The binder covered a largely helical surface of a bacterial SiaC family regulatory phosphoprotein domain-containing protein, where small residues and an exposed phenylalanine lay among lysines, an arginine and a few acidic groups.

Target sequence: MKSLHIEADDDTPKVYLDPDAGIFLLEGKSLPENAFDFYEPILKWVEAFFNSENTTQKTAVNFNLDYFNTASSKQIAKLLKIIENSPASETVTVKWHYDEEDTDMLKAGKRYGKLIKIHFEFIENPEED

Starting minibinder, 88 residues: GPTLERLKEIAEEVARTKDERALYKLMNYFDDYVKSQIKKGGIVLYDDKGRPVEVKTIDELEDFLEYLLAEDDKELMPFLVKVVRAIK

Modelled complex:
């Protein structure tokens, strides 16, 4: 299946969904002007990939976000629910990254972990200074 | 900056059209508006049972909206329109 690569911009995250490379990553800030438009191709990609015949392989999906607004938070929930409702639900691990002392980002990840029946790992990033 | 007048206009567009693109425009503007009010000391929102909830921080906004993360967009539309209509 063809990969999906979106370069980071000031207000939108890098998205690197590449099965051949074994990389599934959203990284940066998510403040798109319209979250529906920004996330629509991402959700379609995720639905197609995780409902394909090869979705039972163990896969890590990484979220390394600095910040995201309420509209993005809903789209992330939809993304996670697509995986939860797919054959891959028991073989995907969501790796939720947060910076040391960023209790808000950790709490955000914990909220998804309560909502979504997928295995979550919470990964503290090294402090940058 | 975001205004209550414009926020309510967008909510009425969602109510009228029931268009998902309009819903996410509303969510974006709602987020901007509430954050602007947090910088000014907070805002009172009303939950799904009509109870007032004071929101002074981003964490409190996320707590207020946690229920919405579980809903389909079609269920979210009337709720968010109702929340916005109630802002004074």
């Amino acid at each position: 299946m063809k990969s999906l690569h979106i370069e980071a911009d000031d207000d939108t995250p890098k998205v690197y969904l590449d099965p051949d490379a074994g990389i599934f990553l959203l990284e940066g800030k998510s403040l798109p002007e319209n979250a529906f438009d920004f996330y629509e191709p991402i959700l379609k990609w995720v639905e197609a990939f995780f409902n394909s015949e090869n979705t039972t392989q163990k896969t890590a999906v990484n979220f390394n976000l600095d910040y995201f607004n309420t509209a993005s938070s809903k789209q992330i929930a939809k993304l996670l629910k697509i995986i939860e409702n797919s054959p891959a639900s028991e073989t995907v691990t969501v790796k939720w990254h947060y910076d040391e002392e960023d209790t808000d980002m950790l709490k955000a990840g914990k909220r998804y972990g309560k909502l979504i029946k997928i295995h979550f790992e919470f990964i503290e990033n090294p402090e940058e200074d | 900056g975001p205004t209550l007048e414009r926020l309510k206009e967008i909510a009425e567009e969602v109510a009228r059209t029931k268009d998902e693109r309009a819903l996410y425009k509303l969510m974006n503007y709602f987020d901007d508006y509430v954050k602007s009010q947090i910088k000014k000391g907070g805002i009172v929102l009303y939950d799904d049972k009509g109870r007032p909830v004071e929101v002074k921080t981003i964490d409190e906004l996320e707590d207020f909206l946690e229920y919405l993360l579980a809903e389909d967009d079609k269920e979210l539309m009337p709720f968010l329109v109702k929340v916005v209509r109630a802002i004074k």

Binder helix 2 lay across the target segments around F36 and T70, helix 3 reached target K107 and R111, and the following loop and helix 4 met target K74 and K78. All structures and binding outcomes here were predicted computationally, not measured. Each mutant was compared with its parent, the best design up to that point.

## Mutant 1: L76->E

Binder L76, in helix 4, rested against target K74. Changing it to glutamate greatly loosened the predicted grip, and no reliable binding mode emerged. The leucine may have supported the hydrocarbon stem of the lysine or the binder's own core, jobs poorly suited to a carboxylate.

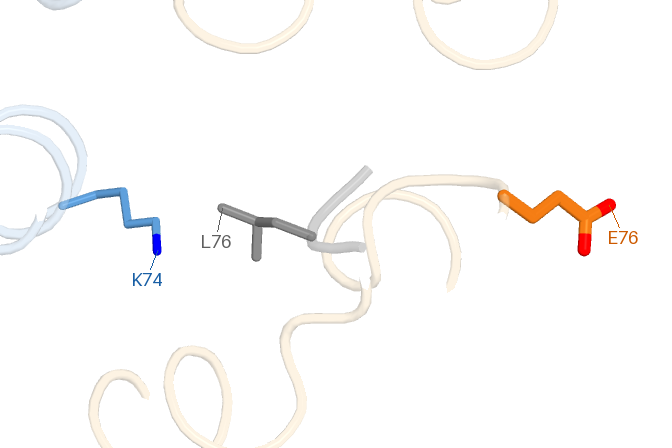
L76->E overlaid on the parent's pose near target K74, with the old side chain gray, the new one orange and target residues blue. In every panel, a dashed line is a polar contact in that particular model; a bond that most other predictions lack is treated as absent in the text.

## Mutant 2: Y24->R + N28->E + D63->F

In binder helix 2, Y24 contacted target A35, F36, K74 and Q75, while N28 hydrogen-bonded to target N69 and the backbone of P32 and E33. In helix 3, D63 paired with target R111. The triple mutant was predicted to be much the weaker binder and could not be placed with confidence. No single substitution could be blamed, since all arrived together.

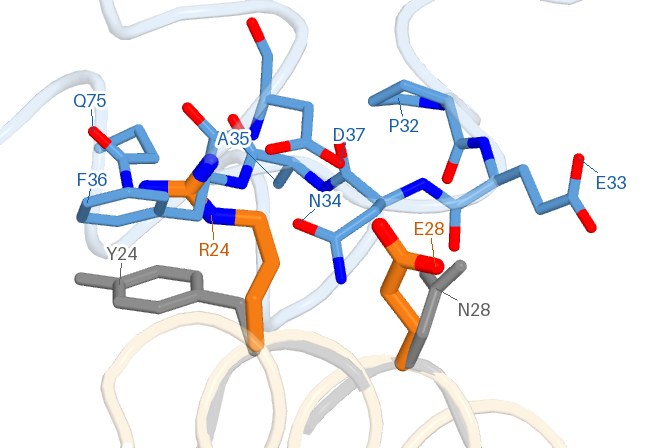
Y24->R and N28->E overlaid on the parent's pose, with target P32 through D37 and Q75.

## Mutant 3: D73->Y

Binder D73, in helix 4, lay against target K78 and formed a salt bridge with it. With tyrosine there, computed binding was far worse than the parent's. The pose became uncertain, plausibly because a bulky neutral ring could not replace the charge pairing.

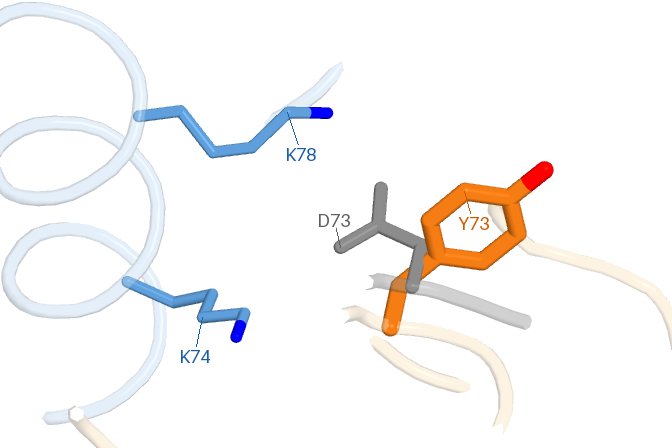
D73->Y beside target K74 and K78.

## Mutant 4: D72->S

Binder D72, in the loop before helix 4, only grazed target K74. The serine mutant was predicted to bind far worse, with no convincing complex. So slight a contact did not explain the loss, though the aspartate may have shaped the loop or helped attract the basic surface nearby.

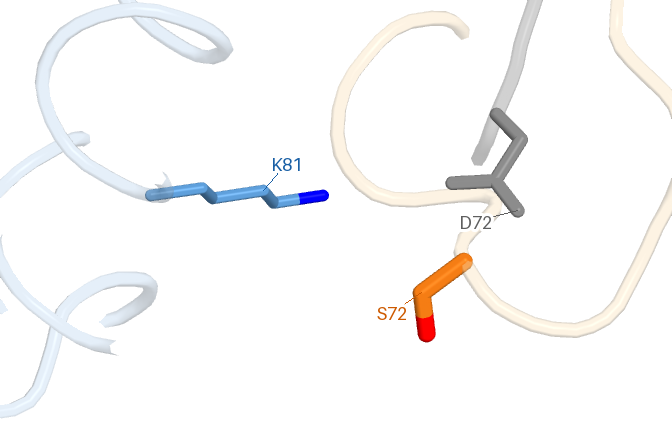
D72->S overlaid on the parent's pose, with target K81.

## Mutant 5: D73->Q

Glutamine took the place of binder D73, the salt-bridge partner of target K78. The prediction marked this as probably a much worse binder and gave no dependable pose. Glutamine kept polarity but added length and dropped the charge, suggesting that hydrogen-bonding ability alone was insufficient.

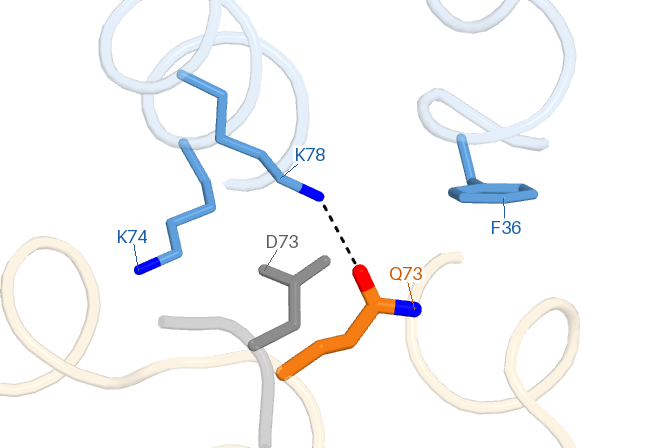
D73->Q with target F36, K74 and K78.

## Mutant 6: Y24->K

The ring of binder Y24 sat among target A35, F36, K74 and Q75, with a hydrogen bond to Q75. Substituting lysine sharply weakened the modelled hold and left the binder's position unresolved. Like the earlier arginine, it brought positive charge close to target K74 and K78, so repulsion was a likely cause.

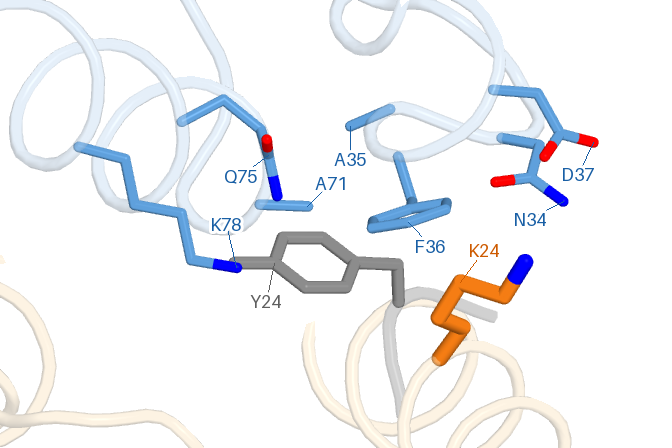
Y24->K amid target N34 through D37, A71, Q75 and K78.

## Mutant 7: D63->E

Binder D63 formed a salt bridge from helix 3 to target R111. Against the parent, the glutamate mutant was predicted to be the stronger binder, and it became the new parent. E63 kept the negative charge on a longer arm but made no persistent target contact, so the contacts did not account for the gain.

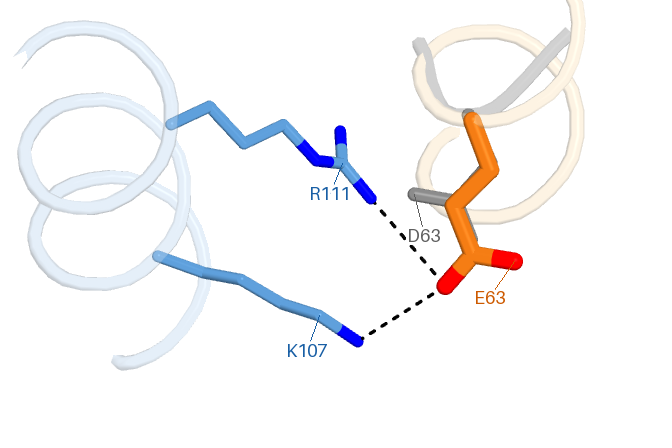
D63->E near target K107 and R111.

## Mutant 8: E20->P

Binder E20, early in helix 2, leaned on target F36. After substitution with proline, predicted binding fell far below the parent's, and no trustworthy arrangement was found. Losing the long, acidic side chain may have been responsible, with proline's backbone constraints a possible extra cost.

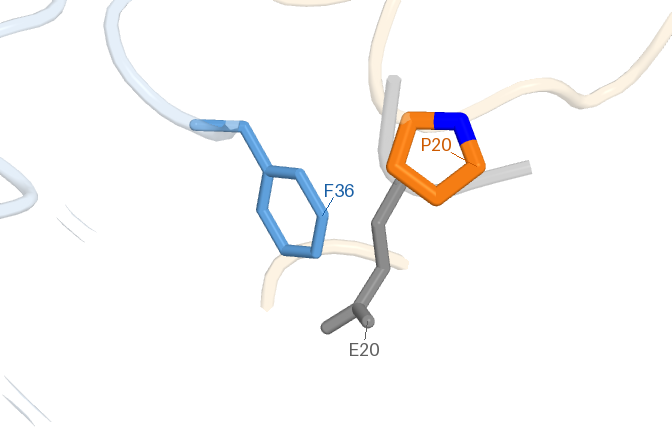
E20->P next to target F36.

## Mutant 9: E20->P + D31->A + E63->D

In binder helix 2, E20 touched target F36, and D31 packed against and hydrogen-bonded to target T70. Binder E63 had no regular target partner. The combination was computed to bind far worse than the parent and lacked a well-defined pose. The proline had been damaging alone and could have masked any effect of the other substitutions.

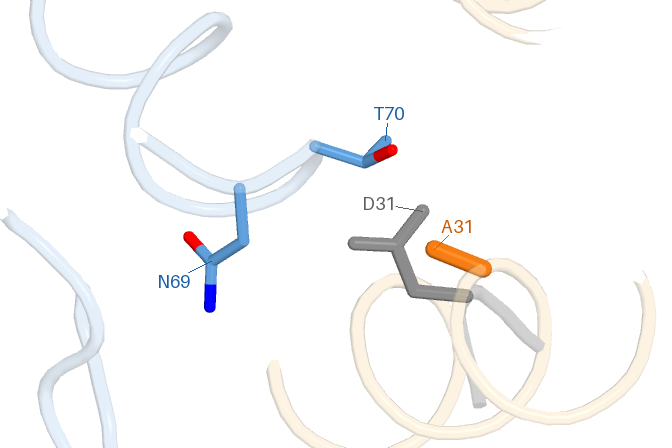
D31->A overlaid on the parent's pose, with target N69 and T70.

## Mutant 10: D31->A + E63->D + L68->F

Binder D31 hydrogen-bonded to target T70, binder E63 made no lasting contact, and binder L68, in helix 3, met target K74 through a backbone hydrogen bond. This mutant came out as a far better predicted binder, and all three substitutions were carried forward.

Both A31 and F68 packed against target T70, F68 kept the backbone bond, and the restored D63 had no steady partner. Binder N28 left the backbone of target P32 and E33, packing against N69 and bonding to the T70 backbone. Binder R21 gained packing with target N34, while binder M27 lost it with target A71. A more hydrophobic enclosure of T70 probably helped, although no substitution could be credited individually.

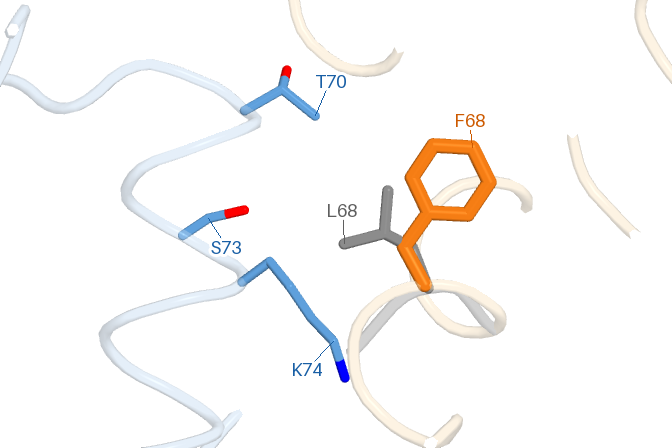
L68->F with target T70, S73 and K74.

## Mutant 11: D73->L

In the new parent, binder D73 still paired with target K78. Leucine there slackened the predicted grip severely, leaving no credible pose. Aromatic, polar and now aliphatic replacements had all fared alike, which pointed to the negative charge as the missing ingredient.

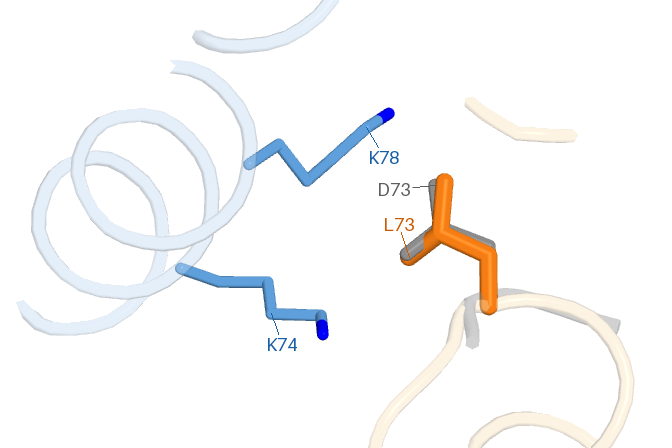
D73->L overlaid on the parent's pose, with target K74 and K78.

## Mutant 12: E20->A

Binder E20, still resting on target F36, was trimmed to alanine. The mutant was expected to be a far weaker binder than its parent, and its placement was unreliable. Because alanine suits helices, backbone distortion could hardly explain both this result and the proline one. Lost packing or lost negative charge seemed the likelier common cause.

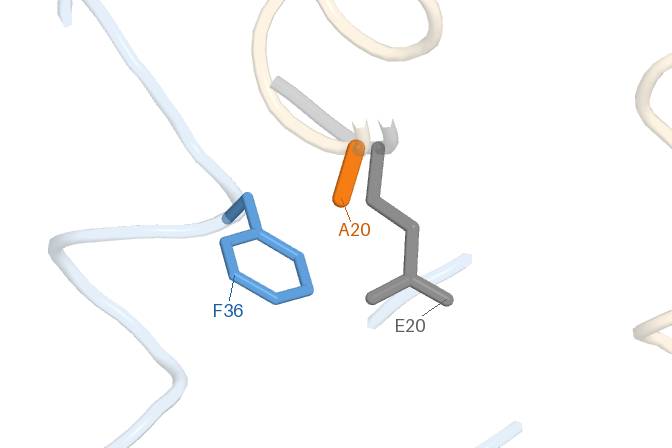
E20->A overlaid on the parent's pose beside target F36.

## Mutant 13: A31->M

The methyl group of binder A31 touched target T70. With methionine, modelled binding was on par with that of the parent, which was retained. M31 also contacted T70, while binder L65 switched from T70 to target R111. Binder L69 gained packing with target K74 and R111 but lost its backbone bond to K74. These exchanges apparently cancelled out.

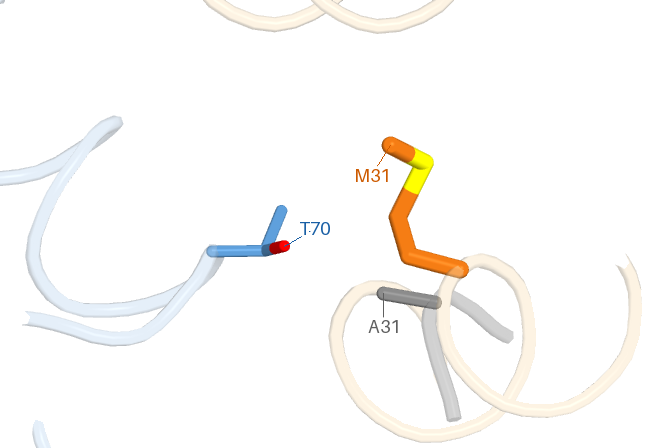
A31->M against target T70.

## Mutant 14: E71->M

Binder E71, in the loop, engaged target K74 through a backbone hydrogen bond. The methionine mutant was predicted to bind better and became the parent. M71 preserved that bond, while binder L69 lost its own to K74. With no new contact appearing, the gain remained unexplained, though an effect on loop conformation was possible.

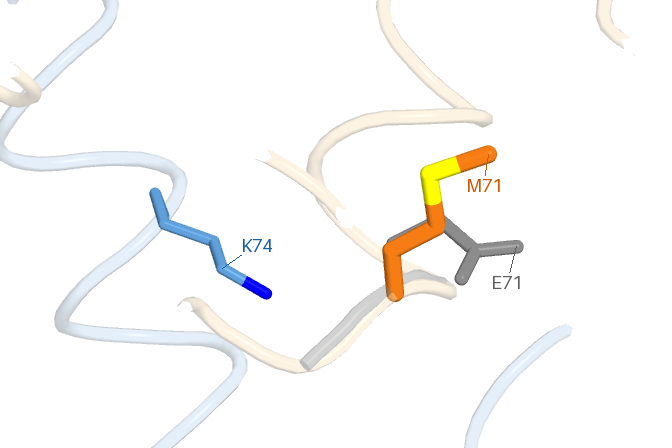
E71->M beside target K74.

## Mutant 15: M71->G

Glycine replaced binder M71, which had held the backbone bond to target K74. This was computed to be a much worse binder, so methionine stayed. G71 lost the bond and merely brushed target K81, and binder Y24 lost a hydrogen bond it had made to target K78 in the parent. Glycine probably freed a loop that either glutamate or methionine could keep in position.

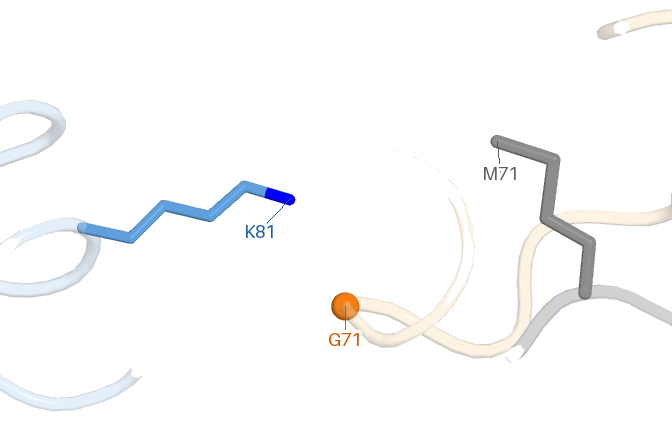
M71->G near target K81, with the parent binder overlaid on the mutant's pose.

## Mutant 16: Y24->S

In this parent, binder Y24 packed among target F36, A71, K74 and Q75 and hydrogen-bonded to Q75 and K78. Serine left the predicted grip about as it was, and the tyrosine was kept. S24 bonded to the backbone of target F36, binder E20 gained a salt bridge to target K78, and binder M27 and L76 picked up packing with target A71 and K74, respectively. These contacts may have compensated for the ring. Tolerance of a small neutral residue fitted the idea that lysine had suffered from its charge, although the parents differed.

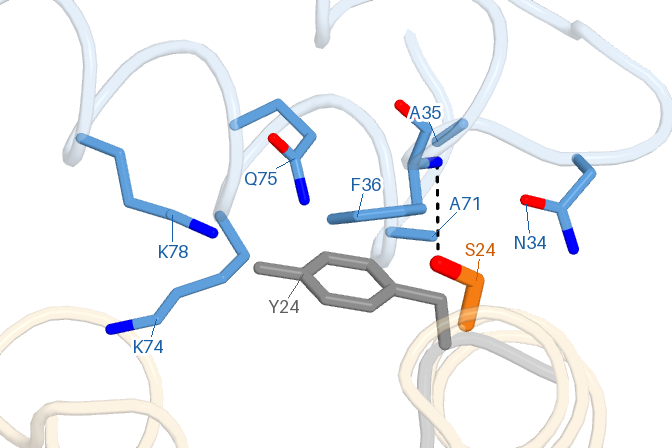
Y24->S among target N34, A35, F36, A71, K74, Q75 and K78.

## The best design and what the target favored

The best design was mutant 14, which differed from the start by D31->A + L68->F + E71->M. It was predicted to bind far better than the start, with a confidently modelled interface.

Final sequence: GPTLERLKEIAEEVARTKDERALYKLMNYFADYVKSQIKKGGIVLYDDKGRPVEVKTIDELEDFLEYFLAMDDKELMPFLVKVVRAIK

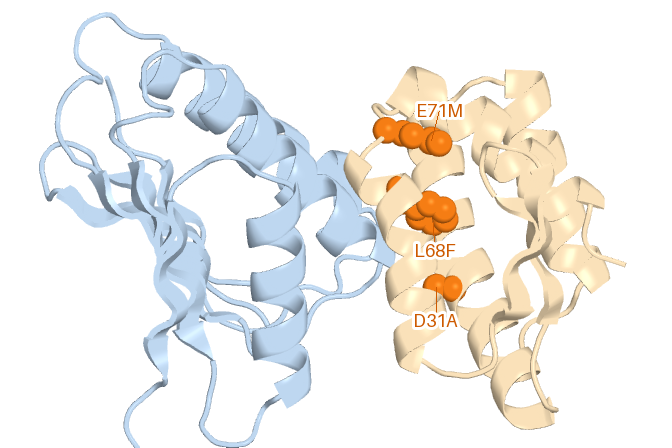
The final complex, with the target pale blue, the binder pale orange and the side chains that differ from the start as orange spheres.

The predictions favored nonpolar packing around target T70, supplied by binder A31, L65 and F68, with binder N28 bonding to the nearby target backbone and binder L69 covering target S73 and A77. Position 31 accepted alanine or methionine. Acidic binder residues met the basic surroundings: D73 paired with target K78, D59 with K107, and D63 and E66 with R111 in the final complex. The case for negative charge was strongest at position 73, while position 63 accommodated either acid.

Elsewhere on the binder, the predictions favored glutamate at 20 against target F36, a neutral tyrosine or serine at 24, and methionine at 71, followed by aspartate at 72, in a loop offering its backbone to target K74. They disfavored positive charge at 24, neutral replacements at 73, alanine or proline at 20, glycine at 71, serine at 72 and glutamate in place of L76.